The starting design was an antibody Fv, a paired VH and VL, directed at thioredoxin, a small redox protein. It had no well-defined position on the target, so none of its contacts could be trusted. All structures and binding effects here are model predictions, and experiments might show something different.

Target sequence: MIKVMSPSALEEQTKERALVVFSAPAWCAPCRALKPHVEALSNEVDYPVVDVDIDEAEAIRVMYDVMSVPRIYEFVNGEPVRELKGRTILALRTELAAE

Starting design: VH: QVQLTESGPGLVAPSQSLSITCTVSGFSLSYSFIHWVRQPPGKGLEWLVVIKWDGEKSYNSALKSRLSISKDNSKSQVFLKMNSLQTDDTAMYYCARGITMAYWGQGTTLTVSS VL: DIELTQSPATLSVTPGDSVSLSCRASQSVSIKLHWYQQKSHESPRLLIKYAVLLASGIPSRFSGSGSGTDFTLSINSVETEDFGMYFCQQNNDGSYTFGGGTKLEIK

Predicted starting complex, target first:
């Protein structure tokens, strides 16, 4: 996965298709449980899977109104287009295939 | 290449309804916010309504009772309707794409006159 | 509802001058304040998003600053192509309110 902390870095990674994972690994146990699944997914797809730690990226958190973690958004052409609800690699594969 | 094109009736009598269409290409409506924004001659921009990627809508509160928006993803079209037109609804009507409106159509002029 | 007040209403300058345009919100909009340029007979063009981020293809002489209620668009060394209308716009409350605009014109 690609870690980003600034809006400019996020924009660079989401120019085309991308997944953006909002997390807070310091205090969010579900985020830590999710990480192996999104990391494995990042090795299977040909687009960026971006890691955003909301404790390190306040501007990004505000831009997308992230009030709880984890959150996974699919981005297309620099904009979030849907939120993914899967928390395992199998569930995520299924949701991504259901386009 | 992202493109938006507005089309509408041009001239409408007072008390009638506006129906205008935004036809898009170069992106999918399933993945986009589409706004309608108008501009009376010589005046500023007034946001009207947005339809979000999931079909959720938000309206300018002052105009909400007169506005409706819908889309047809398969036709790449977004539709604006406005009821009870008056002469001060005369404006250029734009559609725009994005959470931050990065792409705009060229606009279509509506004149409301008897 | 959130109101945006732009000042000045008109700003007359000579090419090469550096200028600042103000936008004030009636309540906090956080960083969700964006700037657009509109030249005569053209559609609006996004310049700055989220108070400070330069939009794609926009020259670096444009910059934005501010958060909360007070925002500034700055143009370092105005060029002849920069004359026109400038609008701020917010999206912090589920609506997408525009300011009244500032006209930048040749002195």
């Amino acid at each position: 996965m690609i870690k980003v902390m600034s809006p400019s870095a996020l924009e660079e990674q989401t120019k085309e298709r991308a997944l953006v994972v909002f997390s807070a690994p310091a205090w969010c146990a579900p985020c830590r449980a999710l990480k192996p699944h999104v990391e494995a997914l990042s090795n299977e797809v040909d687009y960026p899977v971006v890691d955003v730690d909301i404790d390190e990226a306040e501007a990004i958190r505000v831009m997308y109104d992230v009030m709880s973690v984890p959150r996974i958004y699919e981005f297309v052409n620099g904009e979030p287009v849907r939120e993914l609800k899967g928390r395992t690699i199998l569930a995520l594969r299924t949701e991504l295939a259901a386009e | 290449q992202v493109q938006l094109t507005e089309s509408g009736p041009g001239l409408v009598a007072p008390s009638q309804s506006l129906s205008i269409t935004c036809t898009v290409s170069g992106f999918s409506l399933s993945y986009s916010f589409i706004h309608w924004v108008r501009q009376p001659p010589g005046k500023g921009l007034e946001w009207l309504v947005v339809i979000k990627w999931d079909g959720e809508k938000s309206y300018n509160s002052a105009l909400k009772s007169r506005l409706s928006i819908s889309k047809d993803n398969s036709k790449s079209q977004v539709f604006l309707k406005m009821n009870s037109l008056q002469t001060d609804d005369t404006a250029m009507y734009y559609c725009a794409r994005g959470i931050t409106m990065a792409y705009w159509g060229q606009g279509t002029t509506l004149t409301v006159s008897s | 509802d959130i109101e945006l007040t732009q000042s000045p209403a008109t700003l007359s300058v000579t090419p090469g001058d550096s200028v600042s345009l103000s936008c004030r919100a009636s309540q906090s909009v956080s960083i969700k304040l964006h700037w657009y340029q509109q030249k005569s007979h053209e559609s609006p063009r996004l310049l700055i998003k989220y108070a400070v981020l330069l939009a794609s293809g926009i020259p670096s002489r444009f910059s934005g600053s501010g958060s909360g209620t007070d925002f500034t668009l700055s143009i370092n060394s105005v060029e002849t192509e920069d004359f026109g209308m400038y609008f701020c716009q917010q999206n912090n409350d589920g609506s997408y309110t525009f300011g009244g605009g500032t006209k930048l014109e040749i002195k």

Residues are numbered sequentially along each chain, not by an antibody scheme. Binder residues carry the prefix VH or VL, and unprefixed residues belong to the target. Each step was made on the best design so far, called the reference, and compared with it.

## Step 1: VL V52D

With VL V52D, the predicted interface was better than that of the reference. The replacement put a carboxylate in place of a small hydrophobic side chain in CDR-L2, and the Fv now adopted a defined pose. VL D52 itself made no consistent contact with the target, so contacts did not explain the gain, which may have been indirect. This variant became the reference.

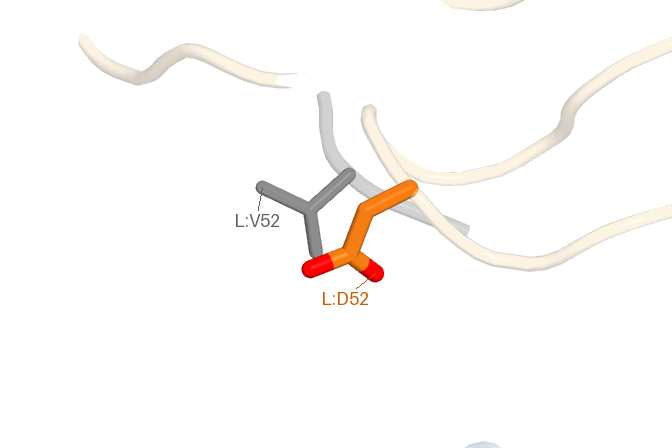
VL V52D, with the old side chain gray and the new one orange; target residues, blue in the close-ups, are too distant to appear here. Dashes in these pictures mark polar contacts in a single prediction; the description keeps to bonds found in a majority of the models.

## Step 2: VH Y103T/VL K32W

In summary, VH Y103T/VL K32W was a large predicted setback. VH Y103, in CDR-H3, had hydrogen-bonded to N77, while VL K32, in CDR-L1, had rested against V62 and formed a salt bridge with D65. Threonine has much less reach than tyrosine, and tryptophan has no charge to offer an aspartate. The variant had no reliable pose, but the blame could not be divided between the replacements. Both were discarded.

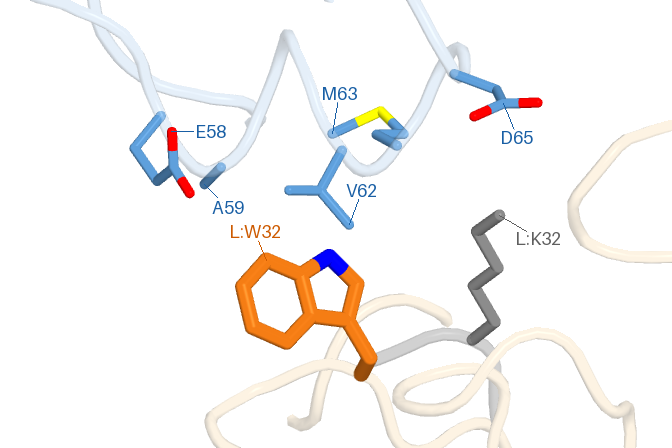
VL K32W with target residues E58, A59, V62, M63 and D65.

## Step 3: VL K32R

Edited by VL K32R, the binder was expected to hold the target far less strongly. Arginine kept the positive charge, yet the pose became uncertain. Charge alone was evidently not enough: lysine's slim chain may have lain along V62 and reached D65 in a way that the broad guanidinium group could not. The lysine stayed.

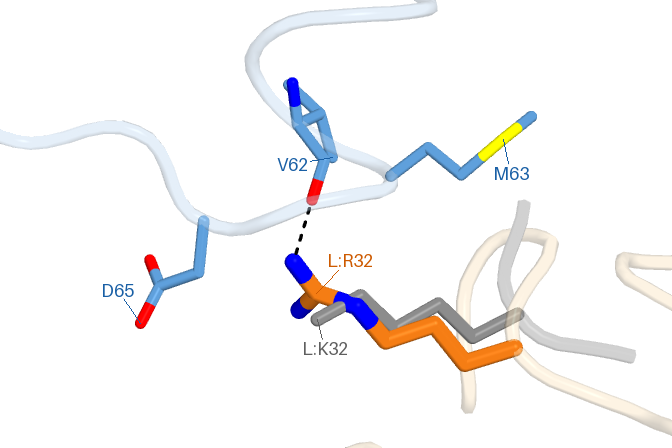
VL K32R with target residues V62, M63 and D65.

## Step 4: VH W53V

VH W53V weakened predicted binding. The tryptophan, in CDR-H2, had packed against P80 on a target strand, and with valine no dependable pose remained. Aromatic faces stack well on proline rings, and the short, branched valine probably could not supply that surface. The reference was unchanged.

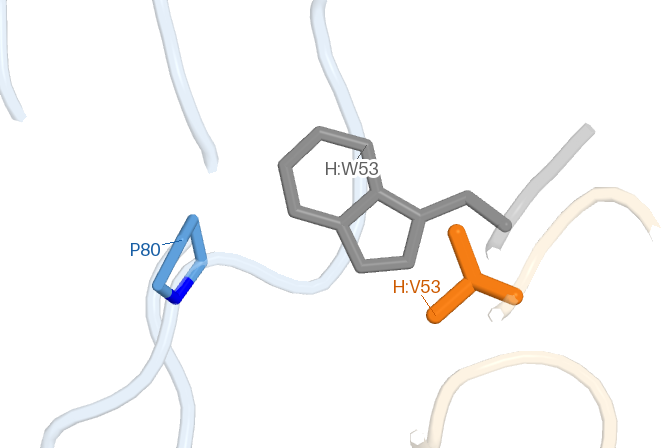
VH W53V with target residue P80.

## Step 5: VH G98R/VL Y50V

Judged by prediction, VH G98R/VL Y50V was a loser for binding, by a wide margin. VH G98, in CDR-H3, had only grazed E79, and VL Y50, in CDR-L2, had packed against M63. An arginine near a glutamate might seem attractive, but the Fv no longer settled on the target. Crowding from the arginine, loss of the aromatic cover on M63, or both could have been responsible. Neither replacement was kept.

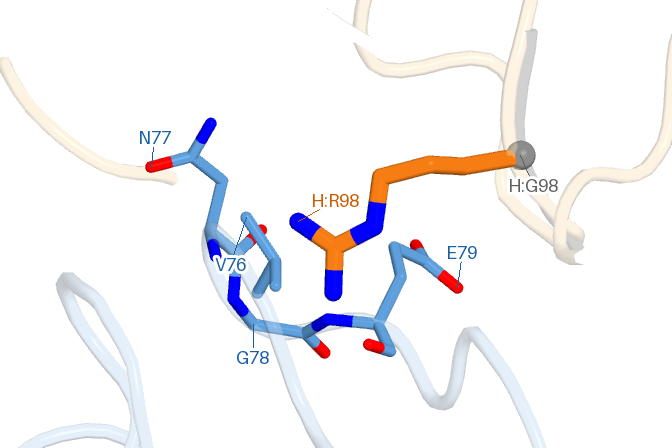
VH G98R, with the variant laid onto the earlier design's pose, beside target residues V76, N77, G78 and E79.

## Step 6: VL K49Y

Once VL K49Y was made, binding was likely to be much poorer. VL K49 was a framework residue next to CDR-L2, but it had formed a salt bridge with E11 on a target helix. Neutral tyrosine could not reproduce that pairing, which plausibly explained why the pose lost its definition. The variant was dropped.

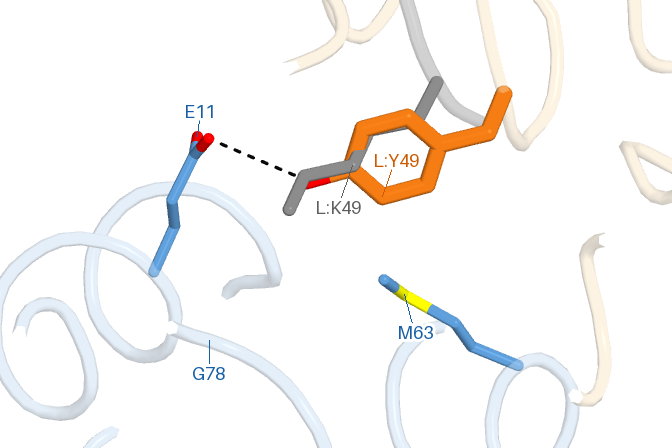
VL K49Y with target residues E11, M63 and G78.

## Step 7: VL K49H

The interface modelled for VL K49H was far worse than that of the reference, and again the placement was unreliable. Histidine is shorter than lysine and mostly uncharged at neutral pH. Together with the tyrosine result, this suggested that E11 needed a long, positively charged partner. VL K49 was retained.

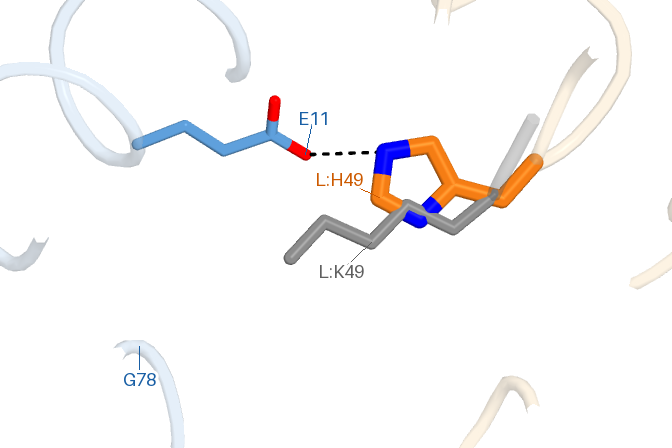
VL K49H with target residues E11 and G78.

## Step 8: VH Y31R

The verdict on VH Y31R was a predicted improvement. In CDR-H1, the tyrosine had packed against V81, R82 and E99 and hydrogen-bonded to E99. Arginine gave up E99, kept the packing on V81 and R82, and formed a salt bridge with E74. The new charge pair apparently outweighed both the lost contacts and the nearby positive charge of R82. The replacement joined the reference.

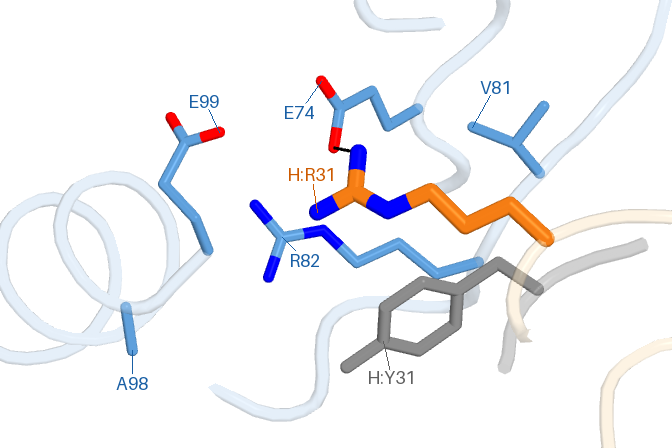
VH Y31R with target residues E74, V81, R82, A98 and E99.

## Step 9: VH G98P

Given VH G98P, the Fv was predicted to bind much less strongly. The glycine had made only a glancing contact with E79, yet proline left no credible pose. Proline restricts the backbone and adds bulk, so CDR-H3 may have needed glycine's flexibility or small size here. That reading also fitted the earlier arginine variant. The glycine remained.

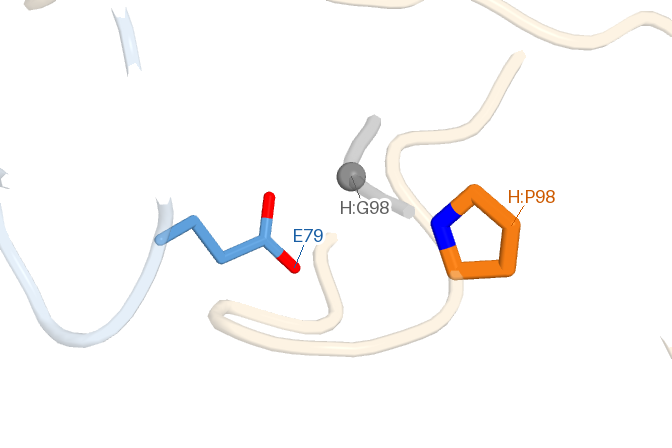
VH G98P, with the variant laid onto the earlier design's pose, beside target residue E79.

## Step 10: VL K32R/L53T

VL K32R/L53T sharply weakened modelled binding, and no clear pose survived. In the reference, VL K32 hydrogen-bonded to the backbone of V62 besides packing on it and pairing with D65. VL L53, in CDR-L2, lay against P7 and S8. Since VL K32R alone had already caused a large loss, the effect of the smaller, more polar threonine could not be read. The pair was set aside.

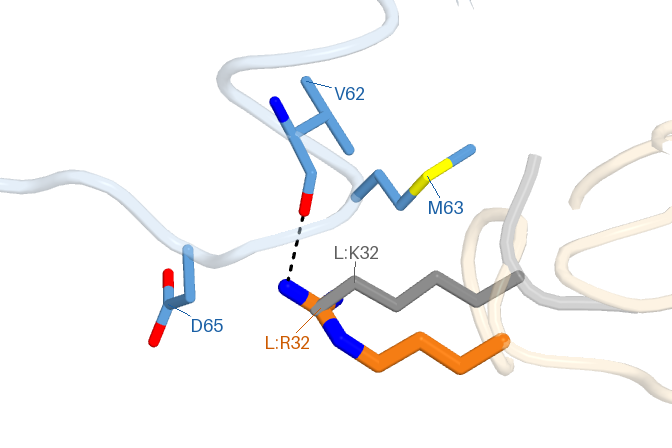
VL K32R with target residues V62, M63 and D65.

## Step 11: VL L53F

VL L53F counted as a loser for predicted binding. Phenylalanine kept leucine's contact with P7, lost S8, and reached E11 and M63, while VL I31 gained packing on V62. The added contacts did not account for the decline, although a rigid ring may have fitted this helical surface less comfortably than an aliphatic chain. Leucine was kept.

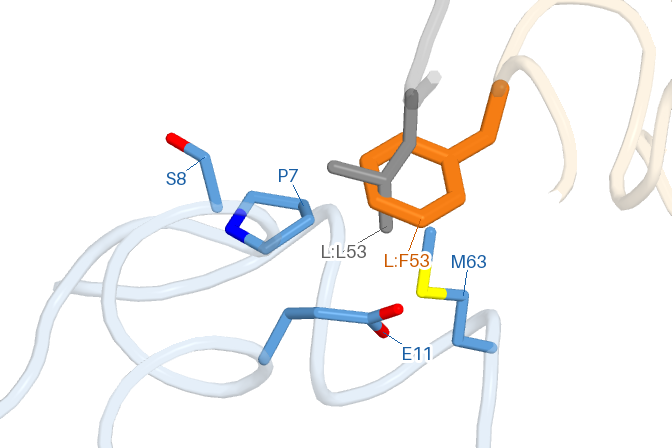
VL L53F with target residues P7, S8, E11 and M63.

## Step 12: VH W53F

With VH W53F in place, binding was likely to be better. Tryptophan had packed only on P80, whereas phenylalanine lay along P80, V81 and R82, and VL K32 picked up a contact with M63. Set beside the valine result, this suggested that the site suited an aromatic face, and that a single ring nestled against the strand more easily than an indole. This variant became the reference.

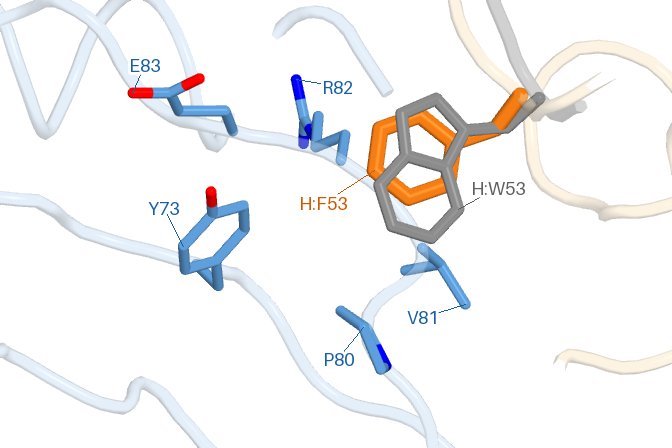
VH W53F with target residues Y73, P80, V81, R82 and E83.

## Step 13: VL L53I

For VL L53I, the computed interface was about equal to that of the reference. Isoleucine held on to P7 and traded S8 for E11, and VL I31 lost its packing on A59. Phenylalanine had also left S8, so side-chain size and shape seemed to matter more than that contact. With no gain, the reference stood.

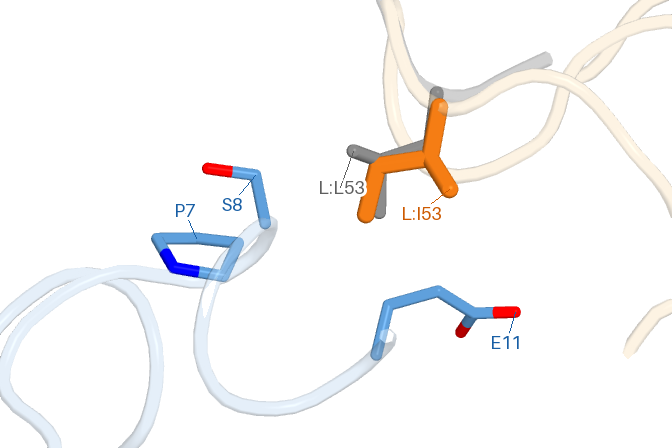
VL L53I with target residues P7, S8 and E11.

## Step 14: VH I99L/VL S30Y

Overall, VH I99L/VL S30Y was a predicted improvement. In CDR-H3, VH L99 preserved isoleucine's backbone hydrogen bond to E79 and its packing on P80, and also reached Y64. In CDR-L1, VL Y30 packed against V62, which serine had merely brushed. Both extended the nonpolar contact, so neither could be credited alone. Both were carried forward.

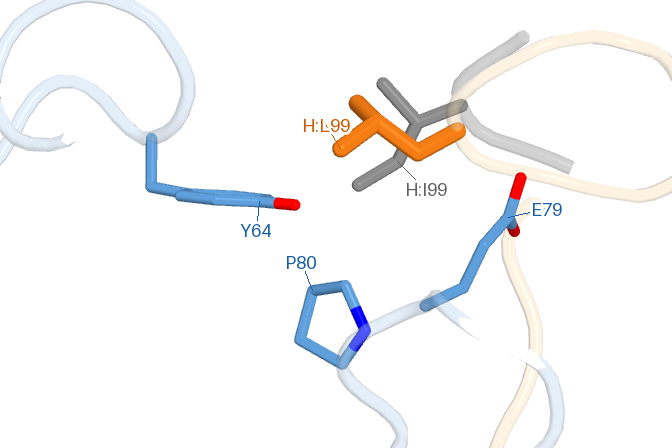
VH I99L with target residues Y64, E79 and P80.

## Step 15: VH L99S

After VH L99S, the binder was expected to bind less strongly. Serine kept the backbone hydrogen bond to E79 and added another through its side chain, but the packing on Y64 and P80 disappeared. Neighbouring VH T100 also lost its backbone hydrogen bond to E79. The new polar contact apparently could not repay these losses, and leucine stayed.

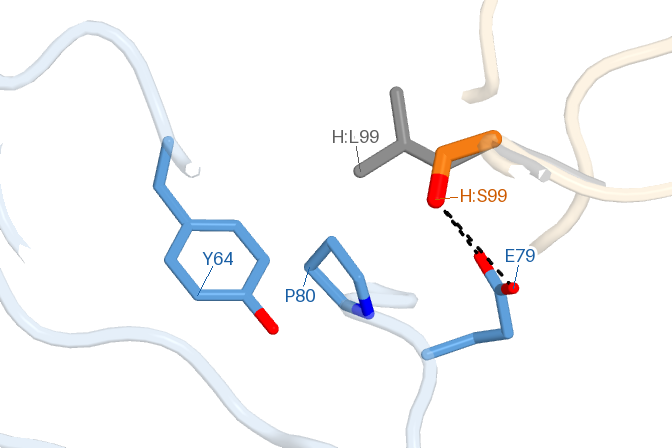
VH L99S with target residues Y64, E79 and P80.

## The final design and its target

The best design was that of step 14, carrying VH Y31R/W53F/I99L and VL S30Y/V52D. It was predicted to bind far better than the start, although its modelled interface was only moderately certain.

Final design: VH: QVQLTESGPGLVAPSQSLSITCTVSGFSLSRSFIHWVRQPPGKGLEWLVVIKFDGEKSYNSALKSRLSISKDNSKSQVFLKMNSLQTDDTAMYYCARGLTMAYWGQGTTLTVSS VL: DIELTQSPATLSVTPGDSVSLSCRASQSVYIKLHWYQQKSHESPRLLIKYADLLASGIPSRFSGSGSGTDFTLSINSVETEDFGMYFCQQNNDGSYTFGGGTKLEIK

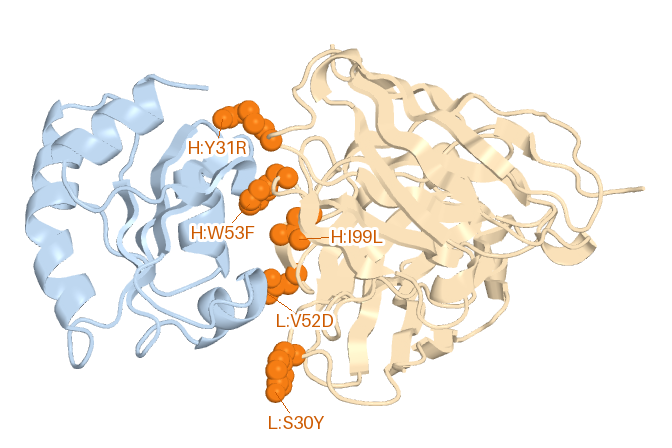
The whole final complex, with the target pale blue, the binder pale orange and the side chains that differ from the start as orange spheres.

On the target's strands, the predictions favored a compact aromatic at VH 53 over P80, V81 and R82, and a hydrophobic side chain at VH 99 against Y64 and P80. E79 was held by hydrogen bonds from VH L99 and VH T100, and E74 was paired with arginine at VH 31. Glycine was preferred at VH 98.

On the helical side, they favored lysine at VL 32 for V62 and D65, lysine at VL 49 for E11, and leucine or isoleucine at VL 53 against P7. VL Y30, I31 and Y50 covered V62 and M63, though their individual contributions were never isolated. Aspartate at VL 52 helped without a steady contact.

The predictions argued against exchanging either lysine, even for arginine at VL 32, and against proline at VH 98, a bulky ring at VL 53, or small side chains at VH 53 and VH 99. Overall, they favored closely fitted nonpolar packing combined with well-placed positive charges facing E11, D65 and E74.